Designing a nanobody against a Polynucleobacter DUF1484 protein

The target was a DUF1484 domain-containing protein from Polynucleobacter, possibly a single domain of it.

Target sequence: MPKVDQLQDIAAAIDHIDHSIKNQSISLSAALGLIYSITETLGVMIGDPDLPNHLHNAYEGLAEVSVELQTRIQNMNK

Starting nanobody, numbered sequentially along the chain: QVQLQESGGGLVQPGGSLRLSCAASGTIYGIIYMGWYRQAPGKERELVASIARSGSTDYAESVEGRFTISRDNVKNTLYLQMNSLKPEDTAMYYCRDLVWGSWGQGTQVTVSS

This is the structural model for those sequences.
Amino acid sequence: MPKVDQLQDIAAAIDHIDHSIKNQSISLSAALGLIYSITETLGVMIGDPDLPNHLHNAYEGLAEVSVELQTRIQNMNK
Amino acid sequence: QVQLQESGGGLVQPGGSLRLSCAASGTIYGIIYMGWYRQAPGKERELVASIARSGSTDYAESVEGRFTISRDNVKNTLYLQMNSLKPEDTAMYYCRDLVWGSWGQGTQVTVSS
Repeated sequence: MPKVDQLQDIAAAIDHIDHSIKNQSISLSAALGLIYSITETLGVMIGDPDLPNHLHNAYEGLAEVSVELQTRIQNMNK
Repeated sequence: QVQLQESGGGLVQPGGSLRLSCAASGTIYGIIYMGWYRQAPGKERELVASIARSGSTDYAESVEGRFTISRDNVKNTLYLQMNSLKPEDTAMYYCRDLVWGSWGQGTQVTVSS
């Protein structure tokens, strides 16, 4: 997939996970597993030395969002 | 799917100031990576300023020192403070979500004596 299409697919996946948590249509453990996988994918993209700077900034922003969601899910288990 | 709506454009004299706003809706996590673009008649759209989630900013050389991009993450609003306006700044100004690729409809800025 082109790197721009992958960016939007990842953004959509994060959005879907968040909506599924709010609708209680996914377990918190399943949501956490999915967000861990997304965070790892984002790390691979950010580490690519050929990534254009504007995509790097976008992927870094999404990585911050994925960590924020991860933290929120973990806090819901309290 | 982010929806973007610009406001704050208008007619000003050279040396004047304007503040543009871009209201973002349809986003769960607020502003991630956003930019202001402009398009003067007969020219291509050009990046004016961008702001990353970290708060890091970038500016076109032609506006650096005169324009300031900022955001309000509570209101999900992007701003462009434009000072010391010149006739060369006359353009349609667009905000853009650099993650989703969404564009606003634009707001006209006209700098004329």

All structures and outcomes here were computed, not measured.

The first round tried Y33N in the nanobody's CDR1, where Tyr33 lay against the target's His54, Asn57 and Ala58 and hydrogen-bonded to Asn57. The mutation was predicted to diminish binding and was dropped. The variant could not be placed reliably, perhaps because asparagine cannot cover the surface that the ring did.

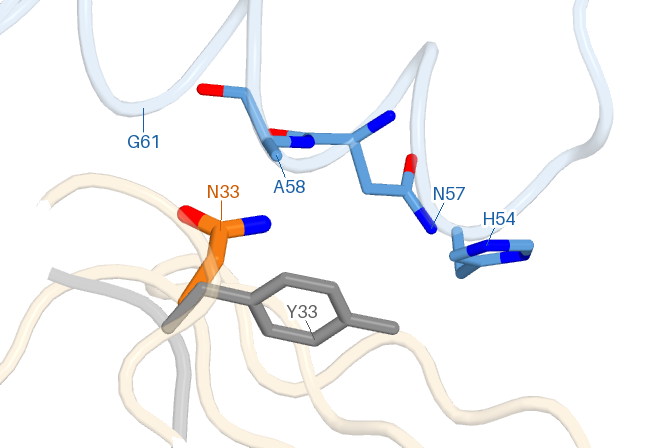
Y33N near the target's His54, Asn57 and Ala58, with the old side chain in gray, the new one in orange and target residues in blue. Only one of the repeated predictions is pictured each time, with dashes for its possible hydrogen bonds; some don't hold up in repeat predictions, and the text doesn't count them.

Round two made R53T in CDR2. Arg53 stretched over the target's Gly61, Glu64 and Val65, forming salt bridges with Glu64 and Glu68. Predicted binding was sharply reduced, and the model settled on no clear arrangement. Threonine probably lacked both the reach and the charge for this acidic patch.

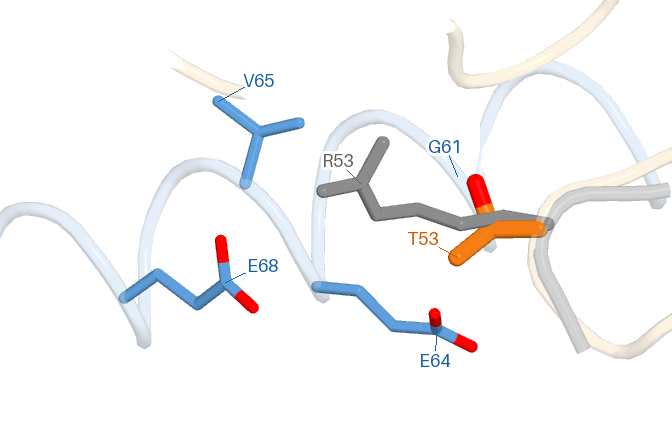
R53T beside the target's Glu64, Val65 and Glu68.

Next came W100Y in CDR3. Trp100 rested on the target's Ala11 and Ala12, with a backbone hydrogen bond to Gln8. The swap was predicted to be tolerated, without a gain, so tryptophan stayed. Tyrosine touched Ala11 and hydrogen-bonded to Asp15, while the nanobody's Val99 lost contact with the target's Leu7. Gains and losses may have cancelled.

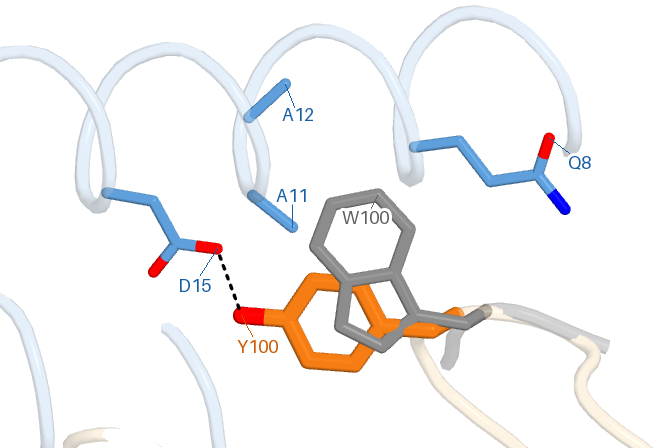
W100Y with the target's Gln8, Ala11, Ala12 and Asp15.

Round four paired I32V in CDR1 with L98K in CDR3. Ile32 sat on the target's Gly61 and Val65, while Leu98 only grazed Leu7 and Ala58. Together they were predicted to boost binding, and both entered the working design. Val32 now met Gly61 and Leu62, and Lys98 remained peripheral. The nanobody's Tyr29 shifted from Asp18 to Asp15, Ile28 let go of Asp15, and Tyr33 left His54. A smaller residue at 32 may have reseated the loop, but neither mutation was tested alone.

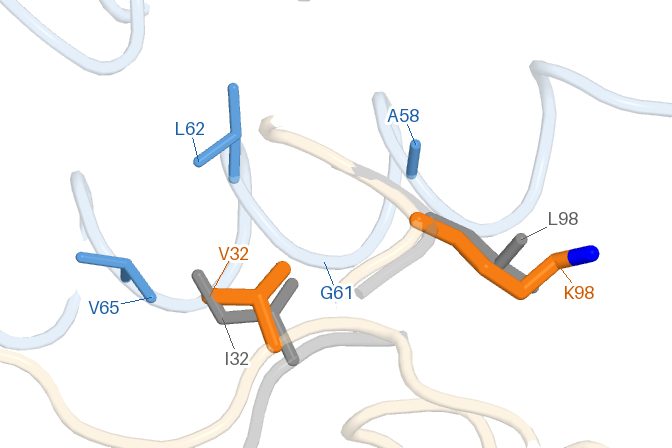
I32V and L98K with the target's Ala58, Gly61, Leu62 and Val65.

K98R then altered the new lysine, which just brushed the target's Leu7 and Ala58. It was expected to hurt considerably, and lysine was kept. Arginine retained the charge and lightly touched Leu7 and His54, so the contacts did not explain the drop.

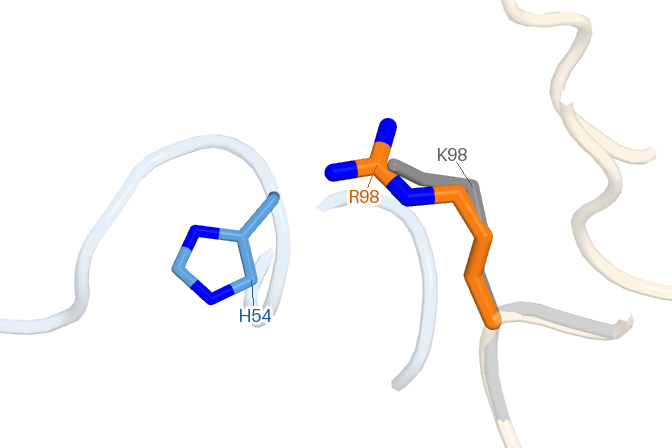
K98R near the target's His54.

Round six combined I28W in CDR1 with R53N. Ile28 leaned on the target's Asp18, and Arg53 lay across Gly61, Glu64 and Val65, now with its salt bridge to Glu68. The pair was predicted to be very damaging, and no dependable complex emerged. Either the bulky tryptophan or the lost charge could have been responsible.

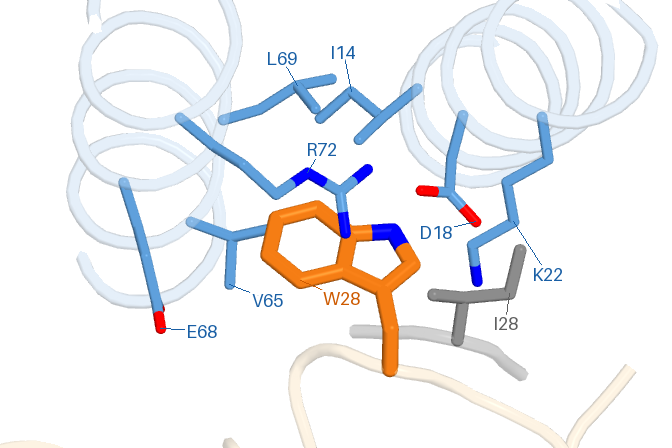
I28W near the target's Ile14, Asp18 and Lys22.

In round seven, V32Y put an aromatic ring where the nanobody's valine met the target's Gly61 and Leu62. Predicted binding fell steeply, with the nanobody's position left uncertain. Glycine lets a partner come close to a helix, and tyrosine was probably too large for so close an approach.

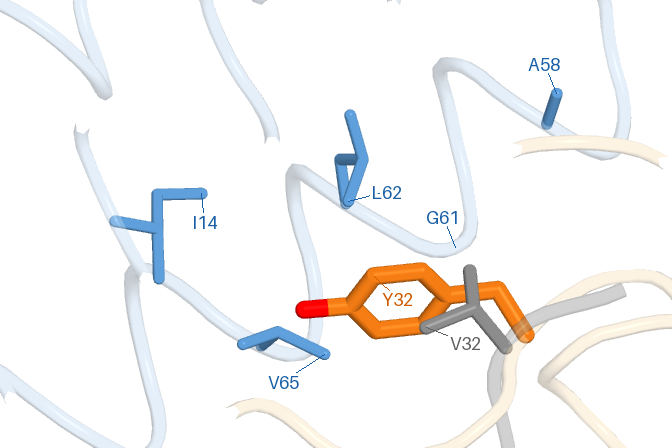
V32Y overlaid on the earlier design's pose, near the target's Gly61, Leu62 and Val65.

V32T changed the same valine, still against Gly61 and Leu62, to a residue of similar shape. This was predicted to diminish binding greatly, and the docking was again unresolved. Threonine trades a methyl for a hydroxyl, which suggested that this spot needed nonpolar character as well as the proper size.

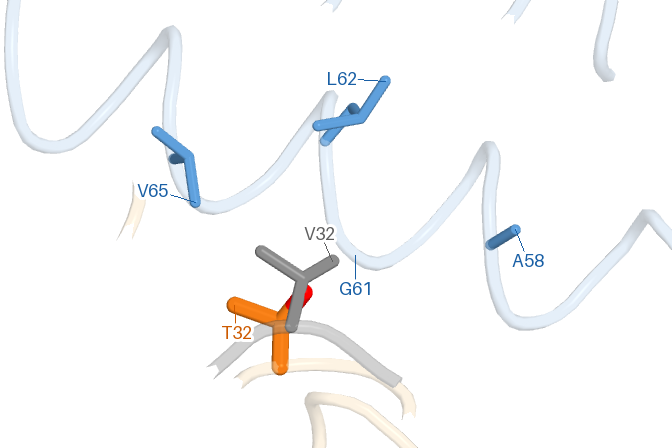
V32T overlaid on the earlier design's pose, near the target's Gly61 and Leu62.

Round nine joined V32L to S54R in CDR2. Val32 contacted the target's Gly61 and Leu62, whereas Ser54 hardly reached Glu64. The combination was expected to hurt badly and gave no trustworthy structure. Leucine branches farther from the backbone than valine or isoleucine and may have fitted poorly, though the added arginine could equally have been at fault.

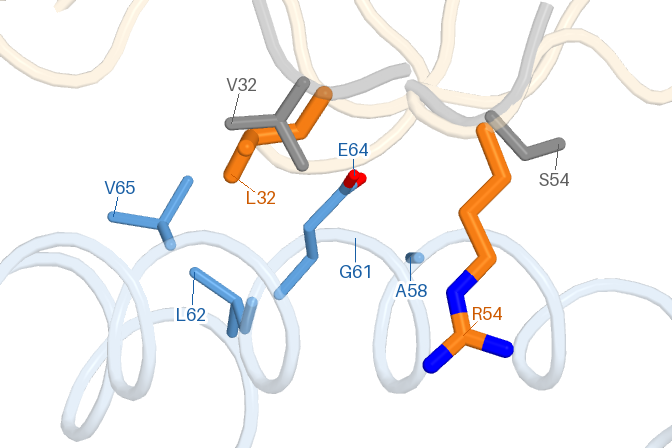
V32L and S54R with the target's Gly61, Leu62 and Glu64.

V99L lengthened a CDR3 residue that nestled against the target's Leu7 and Ala58 and made a backbone hydrogen bond to Gln8. Predicted binding was much reduced, so valine stayed. With no convincing placement to inspect, crowding by the extra carbon was only a plausible guess.

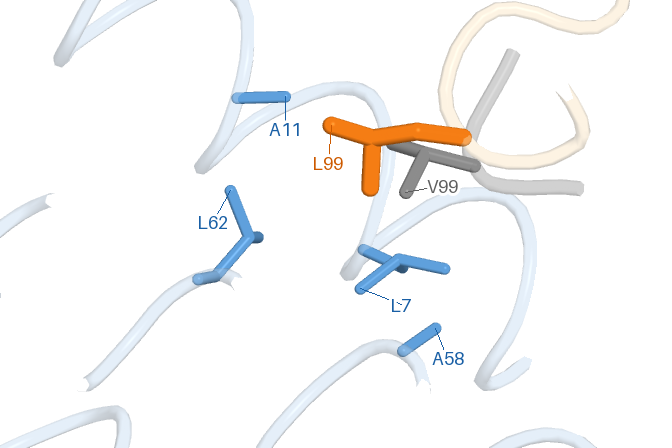
V99L among the target's Leu7, Ala11, Ala58 and Leu62.

Round eleven applied Y33T and R53G. Tyr33 covered the target's Asn57 and Ala58, and Arg53 spanned Gly61, Glu64 and Val65 while pairing with Glu68. The result was predicted to be highly damaging, with no well-defined complex. Both mutations removed large side chains from positions where shrinking had already fared poorly, so both may have contributed.

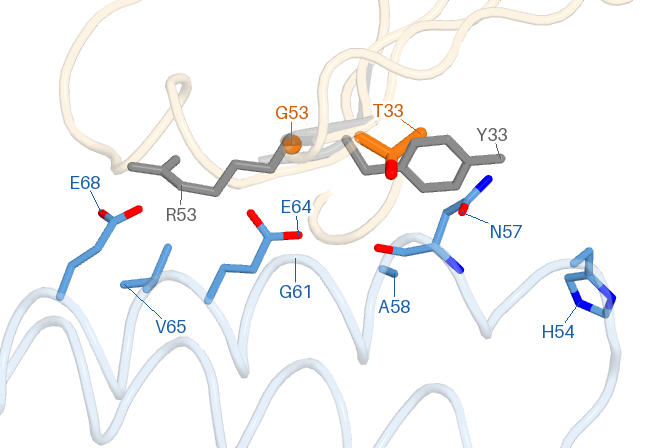
Y33T and R53G overlaid on the earlier design's pose, near the target's Asn57, Ala58, Glu64 and Glu68.

Y29H in CDR1 and R53Y followed. Tyr29 lay on the target's Ile14, Asp15 and Val65, and Arg53 held its salt bridge to Glu68. These mutations were predicted to diminish binding substantially. His29 hydrogen-bonded to Asp15 and kept Val65 but lost Ile14. Tyr53 preserved the arginine's packing, with a hydrogen bond to Glu68 replacing the salt bridge, and the nanobody's Val32 lost Leu62. The new hydrogen bonds apparently could not repay the lost charge pairing and nonpolar contact.

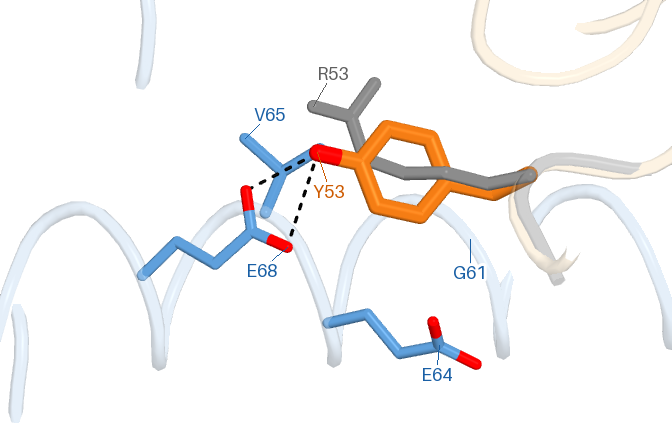
R53Y beside the target's Gly61, Glu64, Val65 and Glu68.

Round thirteen tested Y29R alone, replacing the ring that touched the target's Ile14, Asp15 and Val65. It was expected to hurt a great deal, and the model could not position the variant with confidence. Despite the nearby aspartate, a flexible, charged side chain was probably a poor match for Ile14 and Val65.

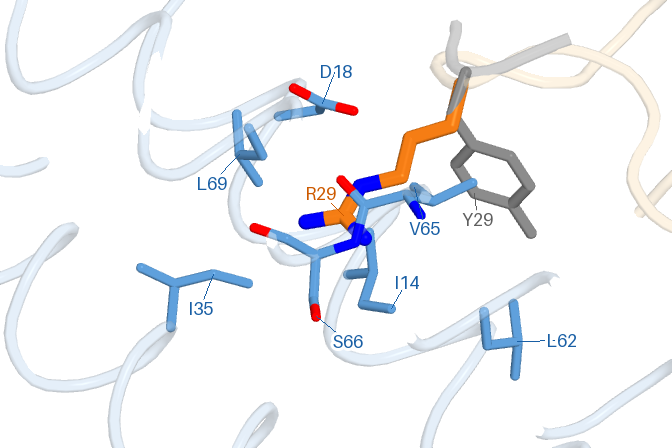
Y29R overlaid on the earlier design's pose, near the target's Ile14, Asp18 and Val65.

G26E and Y29D added acidic residues to CDR1. Gly26 skimmed the target's Asp15, and Tyr29 sat on Ile14, Asp15 and Val65. Predicted binding was severely reduced. The nanobody adopted a different pose in which neither new residue made lasting contact. Repulsion from the target's Asp15 and Asp18, loss of the ring, or both could account for this.

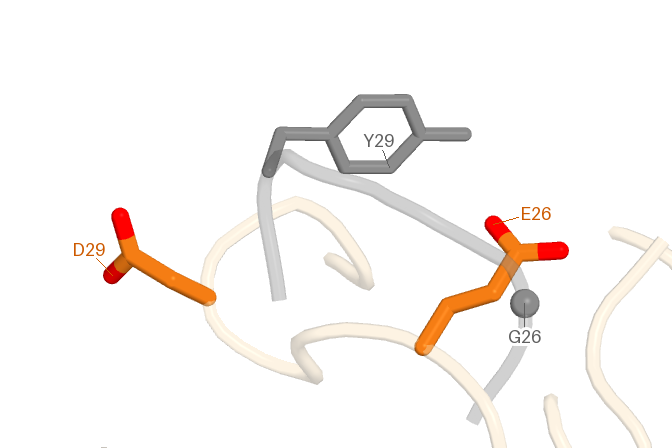
G26E and Y29D, with the old binder overlaid on the new pose and no target residue close enough to draw.

Round fifteen made I28L, rearranging the branch of a side chain that rested on the target's Asp18. It was predicted to boost binding strongly and joined the working design. Leu28 lay against Asp18 and His19, and its backbone hydrogen-bonded to Asp15. The nanobody's Thr27 gained contact with Asp15, and Tyr29 formed a hydrogen bond to the backbone of Ala11. Moving the branch outward seemingly let this stretch of CDR1 settle more snugly on the helix.

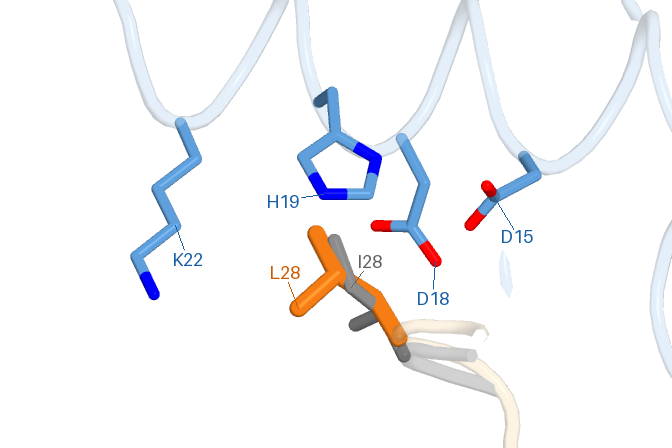
I28L with the target's Asp15, Asp18, His19 and Lys22.

Y33R replaced the nanobody tyrosine that lay on the target's Asn57 and Ala58 and hydrogen-bonded to Asn57. It was predicted to be very damaging, leaving the binding mode unclear. Arginine has length and hydrogen-bond donors, so, as with asparagine, the missing feature was probably the aromatic ring.

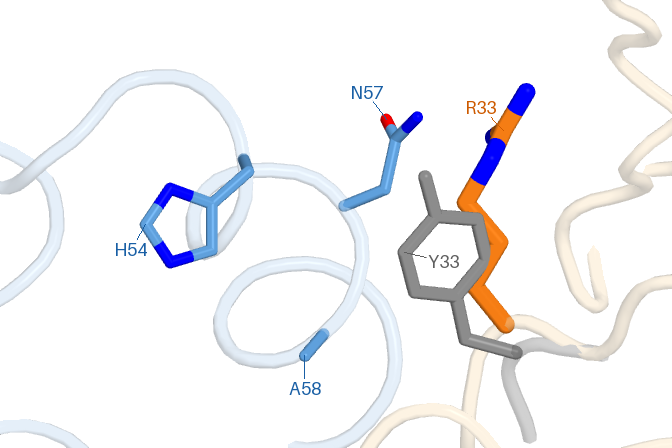
Y33R overlaid on the earlier design's pose, near the target's His54, Asn57 and Ala58.

Round seventeen combined L28I with W100Y. Leu28 touched the target's Asp18 and His19, with a backbone bond to Asp15, while Trp100 covered Gln8, Ala11 and Ala12, with a backbone bond to Gln8. The pair was expected to hurt markedly and was set aside. Ile28 kept only Asp18, and Tyr29 lost its bond to Ala11. Tyr100 retained Ala11 and the Gln8 backbone bond and added a hydrogen bond to Asp15. Since W100Y had been neutral in the starting design, undoing the leucine was the likelier cause, though this round did not separate them.

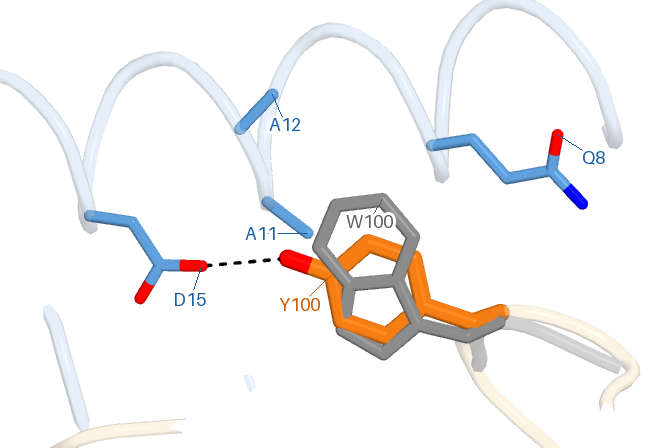
W100Y alongside the target's Gln8, Ala11, Ala12 and Asp15.

The best design overall came from round fifteen and carried I28L, I32V and L98K. Its interface was modelled with confidence, and its predicted binding was greatly improved over the start.

Final sequence: QVQLQESGGGLVQPGGSLRLSCAASGTLYGIVYMGWYRQAPGKERELVASIARSGSTDYAESVEGRFTISRDNVKNTLYLQMNSLKPEDTAMYYCRDKVWGSWGQGTQVTVSS

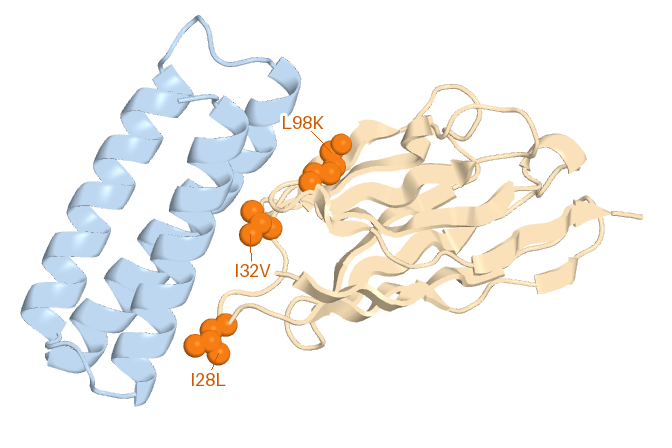
The whole final complex, with the target in pale blue, the nanobody in pale orange and the side chains that differ from the start as orange spheres.

For this helical target, the predictions favored a closely fitted CDR1: leucine at 28 against the target's Asp18 and His19, tyrosine at 29 over Ile14 and Val65, a compact nonpolar valine at 32 against Gly61 and Leu62, and tyrosine at 33 on Asn57 and Ala58. In CDR2 they favored a long, positive arginine at 53, reaching the target's Glu68. In CDR3 they preferred valine to leucine at 99, beside the target's Leu7 and Ala58, and lysine to arginine at 98, for unclear reasons. Position 100 suited an aromatic residue over Ala11, with tryptophan the safer choice.

The predictions argued against replacing the nanobody's Tyr29, Tyr33 or Arg53, putting a large ring or a polar group at 32, and, less certainly, adding negative charge near the target's Asp15 and Asp18. They favored fine adjustments to nonpolar shape, checked individually, since even near-identical side chains fared very differently.